The target is a DUF4030 domain-containing protein from Priestia megaterium. Its site for the starting binder, an 88-residue minibinder, is an exposed strand edge beside a helix. Every structure here is computed, and each reported effect rests on a model's assessment of the interface rather than on measurement.

Target sequence: MCRSKCGSDSKDVKVEVEDTEDVNKVKADIKRQLKENGLNAYKVNVRERNVKQVEKEKRWLDIESEALAHLQENKEYKDVTYKKTEVTLKQPVTVAIVTPISKSDDSSQEYSEKIKREVNTFLQTKEIKERSKGDSYKIVIYDQDDQVIS

Starting binder: GLGLREDKKRLFKNGSKGVLIIFAEDPNWSEEFLRNLEEGLEEAFKHPRVLITINAESLNPKVMAVVLRVMARYSSKVKSVNVEIFLR

Co-folded model of the target and the binder:
């Protein structure tokens, strides 16, 4: 059930930066660009992120992109994409794959399991294991309506 | 993922239900990418709640110009617009 203000109006920009960035400069730049476009009612929040978390996010962004490219070498998977999930230091990385199939399709489980195996095989190569620095991960396959298939 | 090139670029990923995820890496996106981005943004703004996620090493001015232009055009016509920018 929605809270008392389901679909509440909000207009905001939230920025997370590495701790080596000037938070105040980034905030000022964003506010200036919003104002120049008549969007100065937007709320702007800028905060620093932990450098180790940023490094983990960067390596997994690269790894996930490469896994998707590898998967898409097979035309059967040309319409498969991934979606960004939150990466934290203490949780397994969720590798979220989005497919064009419907969960209600009789073949959905077999289709998703094939993709999961292909992605896992790629992630288990020596190169990727070294680049991931021992990070734990799990692969989640979504249907066209963002429902989990497996 | 329509903008994916095999070895050097990040692409945006068109979400359903007013969600758009943008991977605006340096330096190899094209005018085609920017046109596709604008179309994806306009599709997202057909929904009452819009979430735009930008993953980038820096705020690319061409990407930001497209995002802000579409926001300026449609912001008042939707219930919410939330932009999340992750600079890495």
């Amino acid at each position: 059930m929605c809270r008392s203000k389901c679909g509440s109006d909000s207009k905001d920009v939230k920025v997370e930066v590495e701790d080596t960035e000037d938070v105040n400069k980034v905030k000022a730049d964003i506010k200036r660009q919003l104002k120049e476009n008549g969007l100065n009612a937007y709320k702007v929040n800028v905060r620093e992120r932990n450098v180790k978390q940023v490094e983990k996010e960067k390596r997994w962004l690269d790894i996930e992109s490469e896994a998707l490219a590898h998967l898409q070498e097979n035309k059967e998977y040309k319409d498969v994409t991934y979606k960004k999930t939150e990466v934290t230091l203490k949780q397994p990385v969720t590798v979220a794959i989005v497919t064009p199939i419907s969960k209600s399709d009789d073949s959905s489980q077999e289709y998703s399991e094939k993709i999961k195996r292909e992605v896992n095989t790629f992630l288990q190569t020596k190169e990727i294991k070294e680049r991931s620095k021992g990070d734990s991960y799990k692969i989640v396959i979504y249907d066209q309506d963002d429902q989990v298939i497996s | 993922g329509l903008g994916l090139r095999e070895d050097k670029k990040r692409l945006f990923k068109n979400g359903s239900k007013g969600v758009l995820i943008i991977f605006a890496e340096d330096p190899n996106w094209s005018e085609e990418f920017l046109r596709n981005l604008e179309e994806g943004l306009e599709e997202a703004f057909k929904h009452p709640r819009v979430l735009i996620t930008i993953n980038a090493e820096s705020l690319n001015p061409k990407v930001m110009a497209v995002v802000l232009r579409v926001m300026a055009r449609y912001s008042s016509k939707v219930k919410s617009v939330n932009v999340e920018i992750f600079l890495r």

The binder's fourth strand pairs with the target's edge strand, using the backbones of Val81, Val83, Ile85 and Leu87. Nearby, binder Leu59 rests on target Ile30, and the binder's second helix covers target Gln33, Asn37, Leu39 and Tyr42. Each mutant is built on, and compared with, the best binder so far, called the working design.

The first mutant changes lysine 13 to tyrosine and leucine 68 to asparagine, and predicted binding is reduced. Position 13 has no lasting contact either way. Binder Leu68 lay against target Gln33 and Asn37; asparagine stays on Asn37 and hydrogen-bonds to Gln33 as the binder shifts. That bond may not repay the lost nonpolar surface.

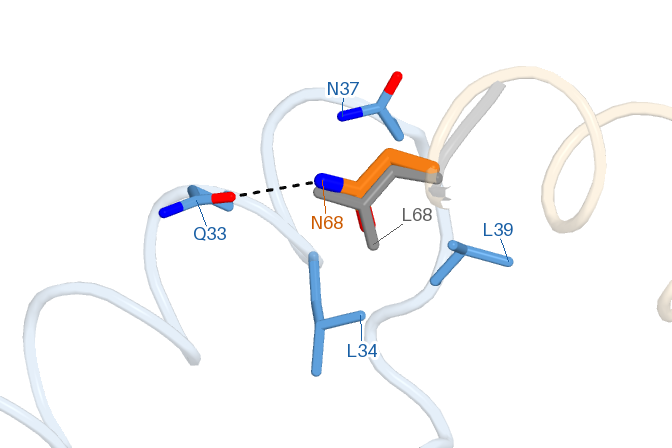
Leucine 68 to asparagine near target Gln33 and Asn37, with the old side chain gray, the new one orange and the target blue. Throughout, dashed lines are the polar contacts of just the one model drawn; a bond that most other predictions lack is treated as absent in the text.

Combining glutamate 25 to arginine, leucine 59 to phenylalanine, alanine 72 to methionine and arginine 88 to lysine is strongly disfavored by the calculation. Positions 25 and 88 make little contact before or after, and Met72 reaches target Asn37. Phe59 leaves target Ile30 for Val26, so the larger ring may not fit where leucine sat.

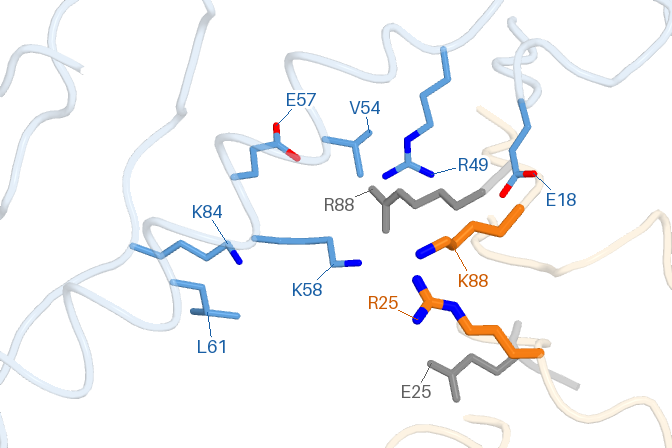
Arginine 88 to lysine and glutamate 25 to arginine, near target Glu18, Arg49 and Lys58.

With arginine 10 to asparagine and arginine 88 to glutamine, predicted binding is essentially unchanged. Both arginines only grazed the target, Arg10 at its Ser65 and Arg88 around its Glu18 and Lys58, so there was probably little to lose. The starting binder remains the working design.

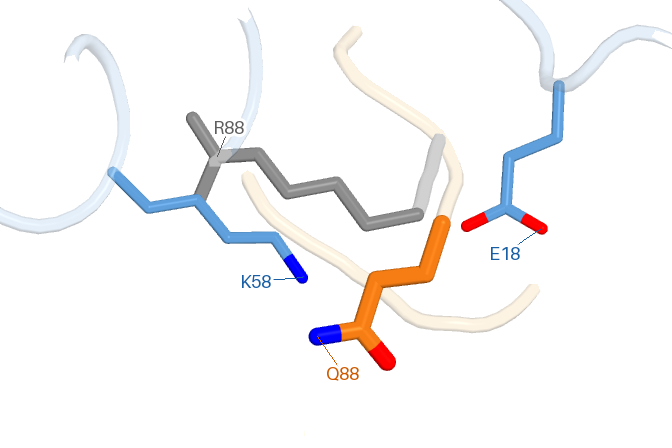
Arginine 88 to glutamine beside target Glu18 and Lys58.

Changing lysine 17 to arginine and threonine 53 to isoleucine is predicted to be helpful. Neither old residue held a contact. Arg17, on the second strand, now lies against target Val98 and forms a salt bridge with Asp146. Ile53, on the third, replaces a hydroxyl with hydrocarbon that suits target Leu61 and Tyr82. The binder shifts, bringing its Arg5 to target Asp62 and its Arg10 and Phe12 onto Ser65. The binder's sheet thus engages a second surface, though the credit cannot be divided between the substitutions. This becomes the working design.

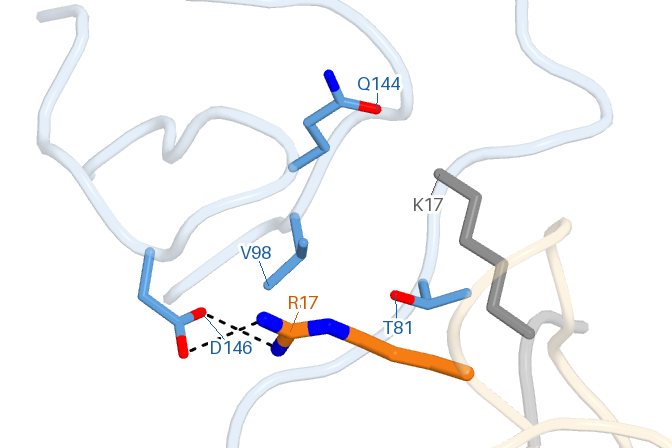
Lysine 17 to arginine among target Thr81, Val98, Gln144 and Asp146.

The next mutant carries arginine 17 to glutamine, leucine 59 to arginine, lysine 79 to arginine and isoleucine 85 to leucine. Predicted binding is much weaker. Neutral Gln17 loses target Val98 and Asp146, while Arg59 trades packing on Ile30 for a salt bridge with Glu21. Position 79 stays peripheral, and Leu85 keeps the strand pairing. The lost contacts, including binder Phe12 on target Ser65 and Gln72, seem to outweigh the new charge pair.

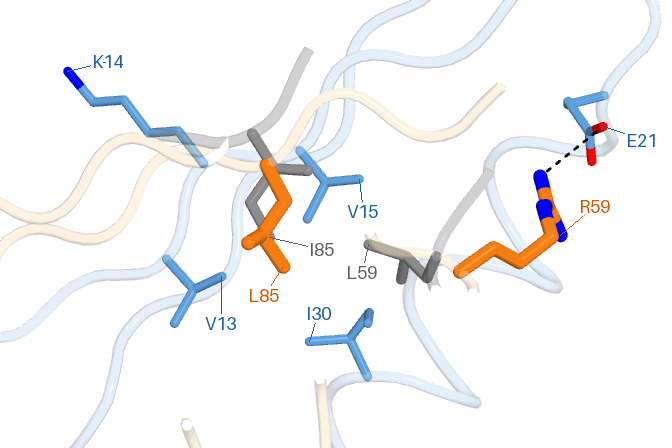
Isoleucine 85 to leucine and leucine 59 to arginine, with target Val13, Val15, Glu21 and Ile30.

Together, asparagine 14 to tyrosine, phenylalanine 23 to histidine, valine 83 to glutamine and phenylalanine 86 to histidine are predicted to be very harmful. The model cannot place this mutant reliably, so only the old contacts can be read. Asn14 hydrogen-bonded to the backbone of target Asp79, Phe23 covered Leu61 and Asp62, Val83 touched Val13, and Phe86 lay among Glu16, Glu57, Lys58 and Lys84. Making several nonpolar contact residues polar at once is a plausible cause.

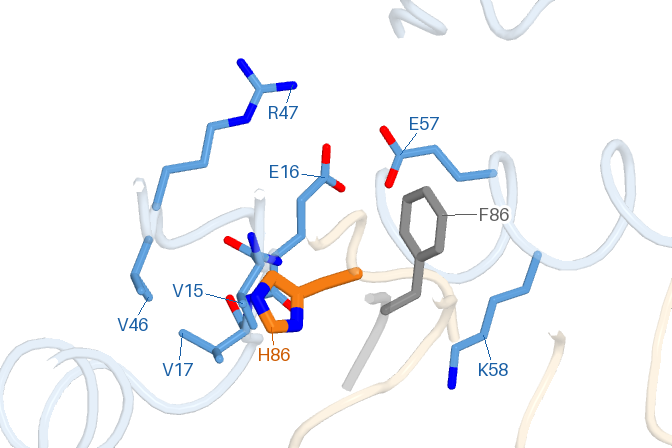
Phenylalanine 86 to histidine, overlaid on the earlier pose near target Glu16, Glu57 and Lys58.

Pairing arginine 10 to glycine with phenylalanine 12 to aspartate reduces predicted binding. On the first strand, Arg10 lay against target Ser65 and Glu66, and Phe12 against Ser65, Leu68, Gln72 and Thr81. Neither replacement holds a contact, and the shifted binder also loses its Arg17 bridge to target Asp146. Glycine has no side chain to pack, and aspartate is probably a poor substitute for a broad ring.

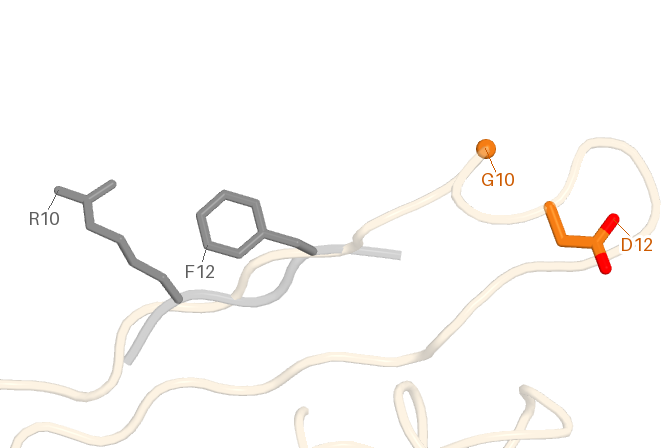
Phenylalanine 12 to aspartate and arginine 10 to glycine on the binder.

A mutant with isoleucine 53 to tyrosine, leucine 59 to arginine, valine 83 to leucine and glutamate 84 to aspartate is heavily disfavored by the calculation. Tyr53 loses target Leu61 and Tyr82, and Arg59 loses Ile30. Leu83 pairs further along the target's strand, while Asp84 leaves target Lys84 and sits near the like-charged Glu16. Lost packing and repulsion could both contribute.

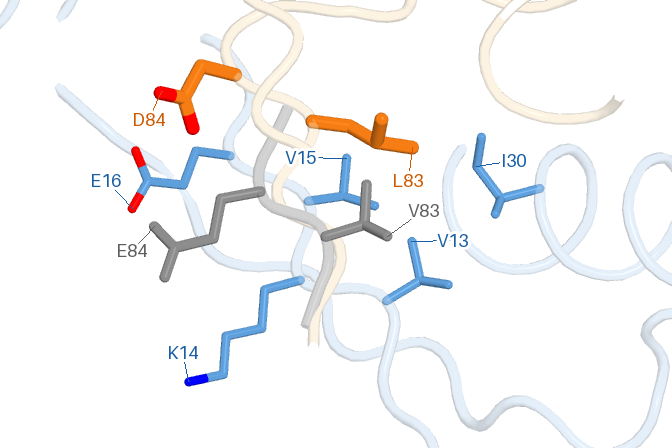
Valine 83 to leucine and glutamate 84 to aspartate along target Val13, Lys14, Val15 and Glu16.

When arginine 5 to glutamine joins arginine 17 to methionine, predicted binding is greatly reduced. The salt bridges to target Asp62 and Asp146 disappear, and binder Arg10 and Phe12 come off target Ser65. Methionine does not even keep the contact with target Val98. As with glutamine earlier, this suggests that a long neutral chain cannot replace arginine at 17.

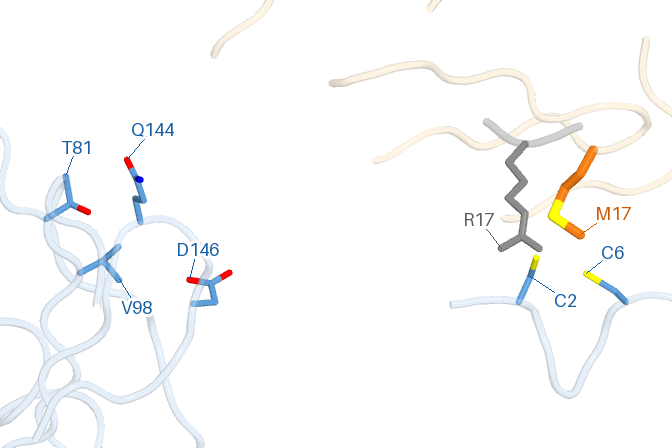
Arginine 17 to methionine near target Val98, Gln144 and Asp146.

Another mutant takes asparagine 14 to aspartate, methionine 64 to leucine, valine 66 to arginine and isoleucine 85 to leucine, and its predicted binding is far weaker. Leu64 settles on target Gln33, Arg66 finds no partner, and Leu85 preserves isoleucine's contacts. Asp14, however, leaves target Asp79 and Thr81, and binder Phe12 loses Gln72 and Thr81. A negative charge may be unwelcome beside the target's aspartate.

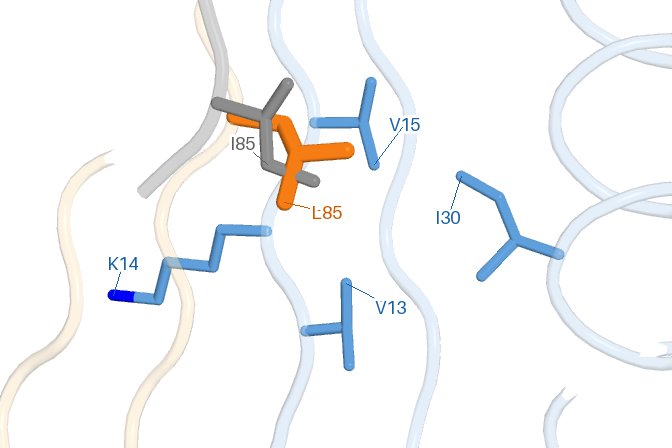
Isoleucine 85 to leucine beside target Val13, Val15 and Ile30.

Substituting phenylalanine 12 to tyrosine and asparagine 55 to aspartate is predicted to be harmful. Tyrosine adds only a hydroxyl, yet keeps none of the ring's steady contacts. Asp55 loses the packing that asparagine had on target Lys58 and Leu61. Added polarity may suit neither spot, but either substitution could have dislodged the other.

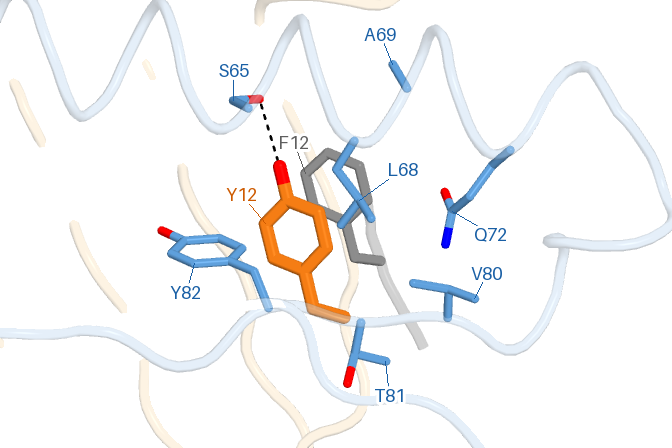
Phenylalanine 12 to tyrosine facing target Ser65, Leu68, Gln72 and Thr81.

For isoleucine 21 to tryptophan with lysine 79 to aspartate, predicted binding is much weaker. Trp21 keeps target Leu61 and adds Tyr82, but binder Arg5, Arg10 and Phe12 lose contacts on the target's helix at Asp62 and Ser65, perhaps because the bulky ring props the surfaces apart. Asp79 also puts a negative charge near target Asp9, which lysine had only brushed.

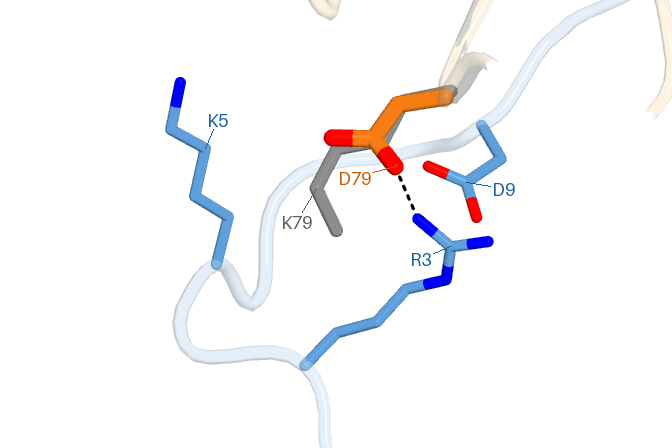
Lysine 79 to aspartate near target Arg3, Lys5 and Asp9.

The combination of arginine 10 to methionine and isoleucine 53 to valine is disfavored by the calculation. Met10 gives up target Ser65 and Glu66, Val53 gives up Leu61 and Tyr82, and the binder moves. With valine, threonine and tyrosine all failing to hold contacts at 53, isoleucine appears well matched in size and character.

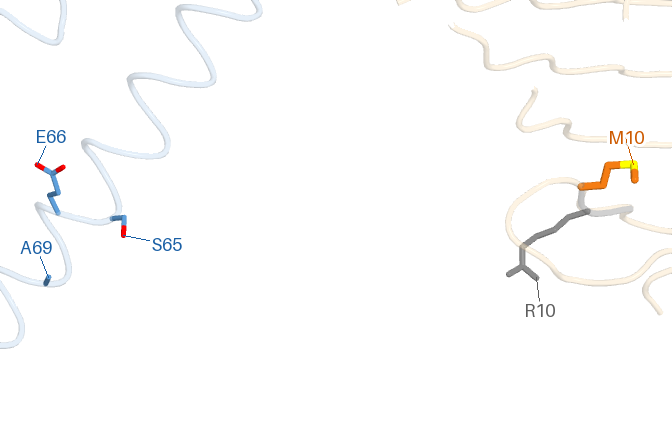
Arginine 10 to methionine near target Ser65, Glu66 and Ala69.

Changing glutamate 84 to methionine and isoleucine 85 to methionine sharply reduces predicted binding. Met84 loses target Lys84, while Met85 retains the strand pairing and its contact with Val15. Binder Arg5, Arg10 and Phe12 again lose contacts at target Asp62 and Ser65. The small local changes do not readily explain so large an effect.

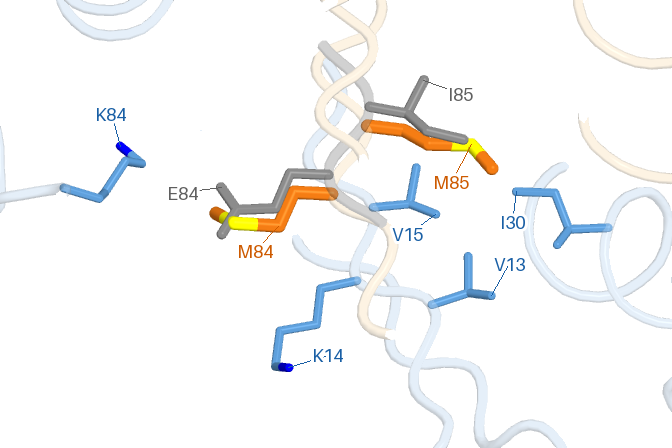
Isoleucine 85 to methionine and glutamate 84 to methionine, with target Val15, Ile30 and Lys84.

With aspartate 7 to asparagine, lysine 9 to isoleucine, asparagine 55 to alanine and asparagine 82 to aspartate, predicted binding is improved. Positions 7 and 9 have no steady contact before or after. Ala55 keeps target Lys58 but loses Leu61, and Asp82 exchanges hydrogen bonds to Ser10 and Asp12 for a like-charge approach to Asp12. The gains appear elsewhere: binder Lys8 bridges to target Asp62, Glu25 bridges to Lys58, and Ile53 reaches Lys84 as binder Glu84 leaves it. Smaller alanine may let the sheet settle closer, but no substitution is tested alone. This mutant becomes the working design.

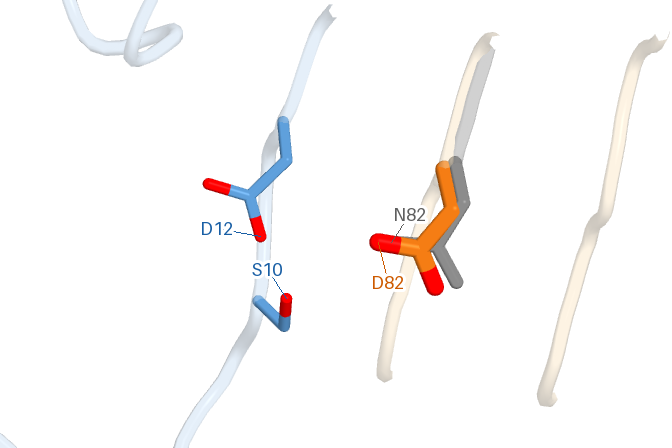
Asparagine 82 to aspartate beside target Ser10 and Asp12.

Introducing isoleucine 85 to lysine and leucine 87 to asparagine is predicted to be very harmful. Lys85 loses target Val15 and the backbone pairing with Lys14. Asn87 leaves Val15 and Val17, hydrogen-bonding instead to Glu18, Thr20 and Lys58, and the displaced binder loses its Lys8 bridge to target Asp62. Polar bonds seem a poor exchange for covering these valines.

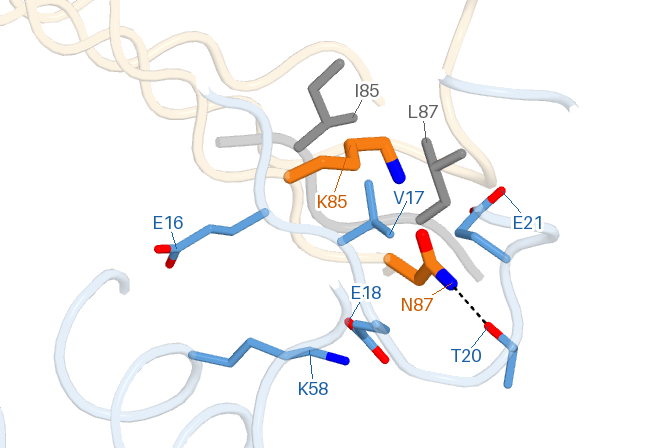
Leucine 87 to asparagine and isoleucine 85 to lysine near target Glu16, Val17, Glu18 and Thr20.

The set of phenylalanine 12 to alanine, leucine 51 to isoleucine, alanine 55 to serine and isoleucine 85 to alanine is strongly disfavored by the calculation. Ala12 only skims the patch that the ring covered, and Ser55 loosens the contact with target Lys58. Position 51 was marginal already. Ala85 keeps its pairing and touches target Val15, though with less side chain to bury. Lost nonpolar surface is the likely common factor.

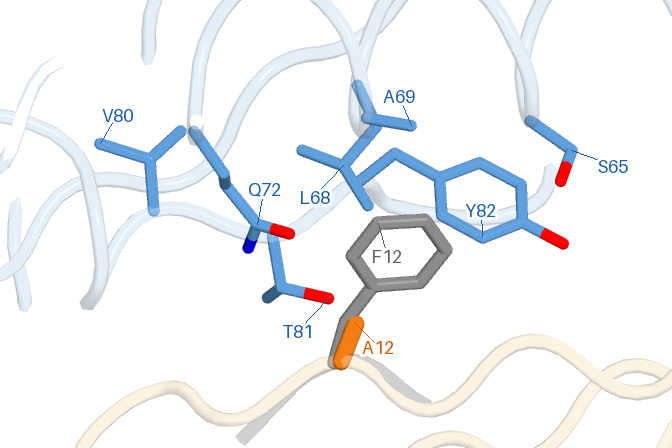
Phenylalanine 12 to alanine opposite target Ser65, Leu68, Gln72 and Thr81.

The best design overall is the working design, which differs from the start by Asn7, Ile9, Arg17, Ile53, Ala55 and Asp82. Its predicted binding is far stronger than the starting binder's, and its interface is modelled with confidence.

Final binder: GLGLRENKIRLFKNGSRGVLIIFAEDPNWSEEFLRNLEEGLEEAFKHPRVLIIIAAESLNPKVMAVVLRVMARYSSKVKSVDVEIFLR

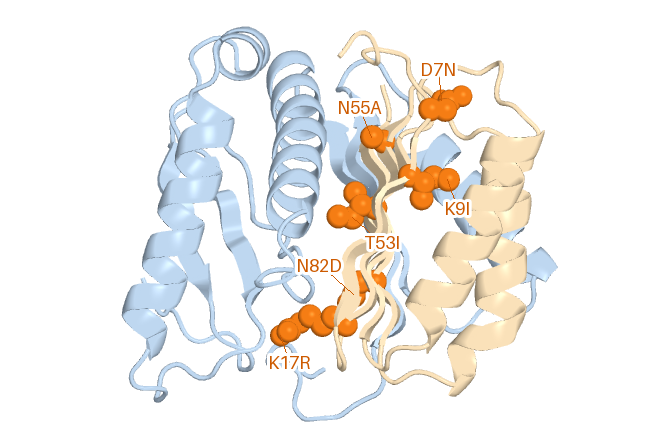
The final complex, with the target pale blue, the binder pale orange and the substituted side chains as orange spheres.

The predictions favor a binder that holds two surfaces of this target, although substitutions came in groups and each preference is an inference. Along the edge strand, they favor backbone pairing by Val81, Val83, Ile85 and Leu87, with branched nonpolar side chains covering the target's valines and Leu59 on target Ile30. Every mutant that replaced Ile85 fared much worse, even where the pairing survived. Binder Leu68, Met71 and Ser75 complete this side against target Gln33, Asn37, Leu39 and Tyr42.

On the second surface, the predictions favor phenylalanine at 12 against target Ser65, Leu68, Gln72 and Thr81, and neutral Asn14 beside target Asp79. Binder Ile21, Phe23 and Ile53 gather on target Leu61, with small Ala55 and aromatic Phe86 at Lys58. Complementary charges surround them: binder Arg17 with target Asp146, Lys8 with Asp62 and Glu66, and Glu25 with Lys58. The changes to avoid are polar or ill-fitting replacements at the nonpolar contacts, loss of the charge at 17, and acidic residues at 14, 79 or a shortened one at 84, although Asp82 shows that a like-charge approach can be tolerated.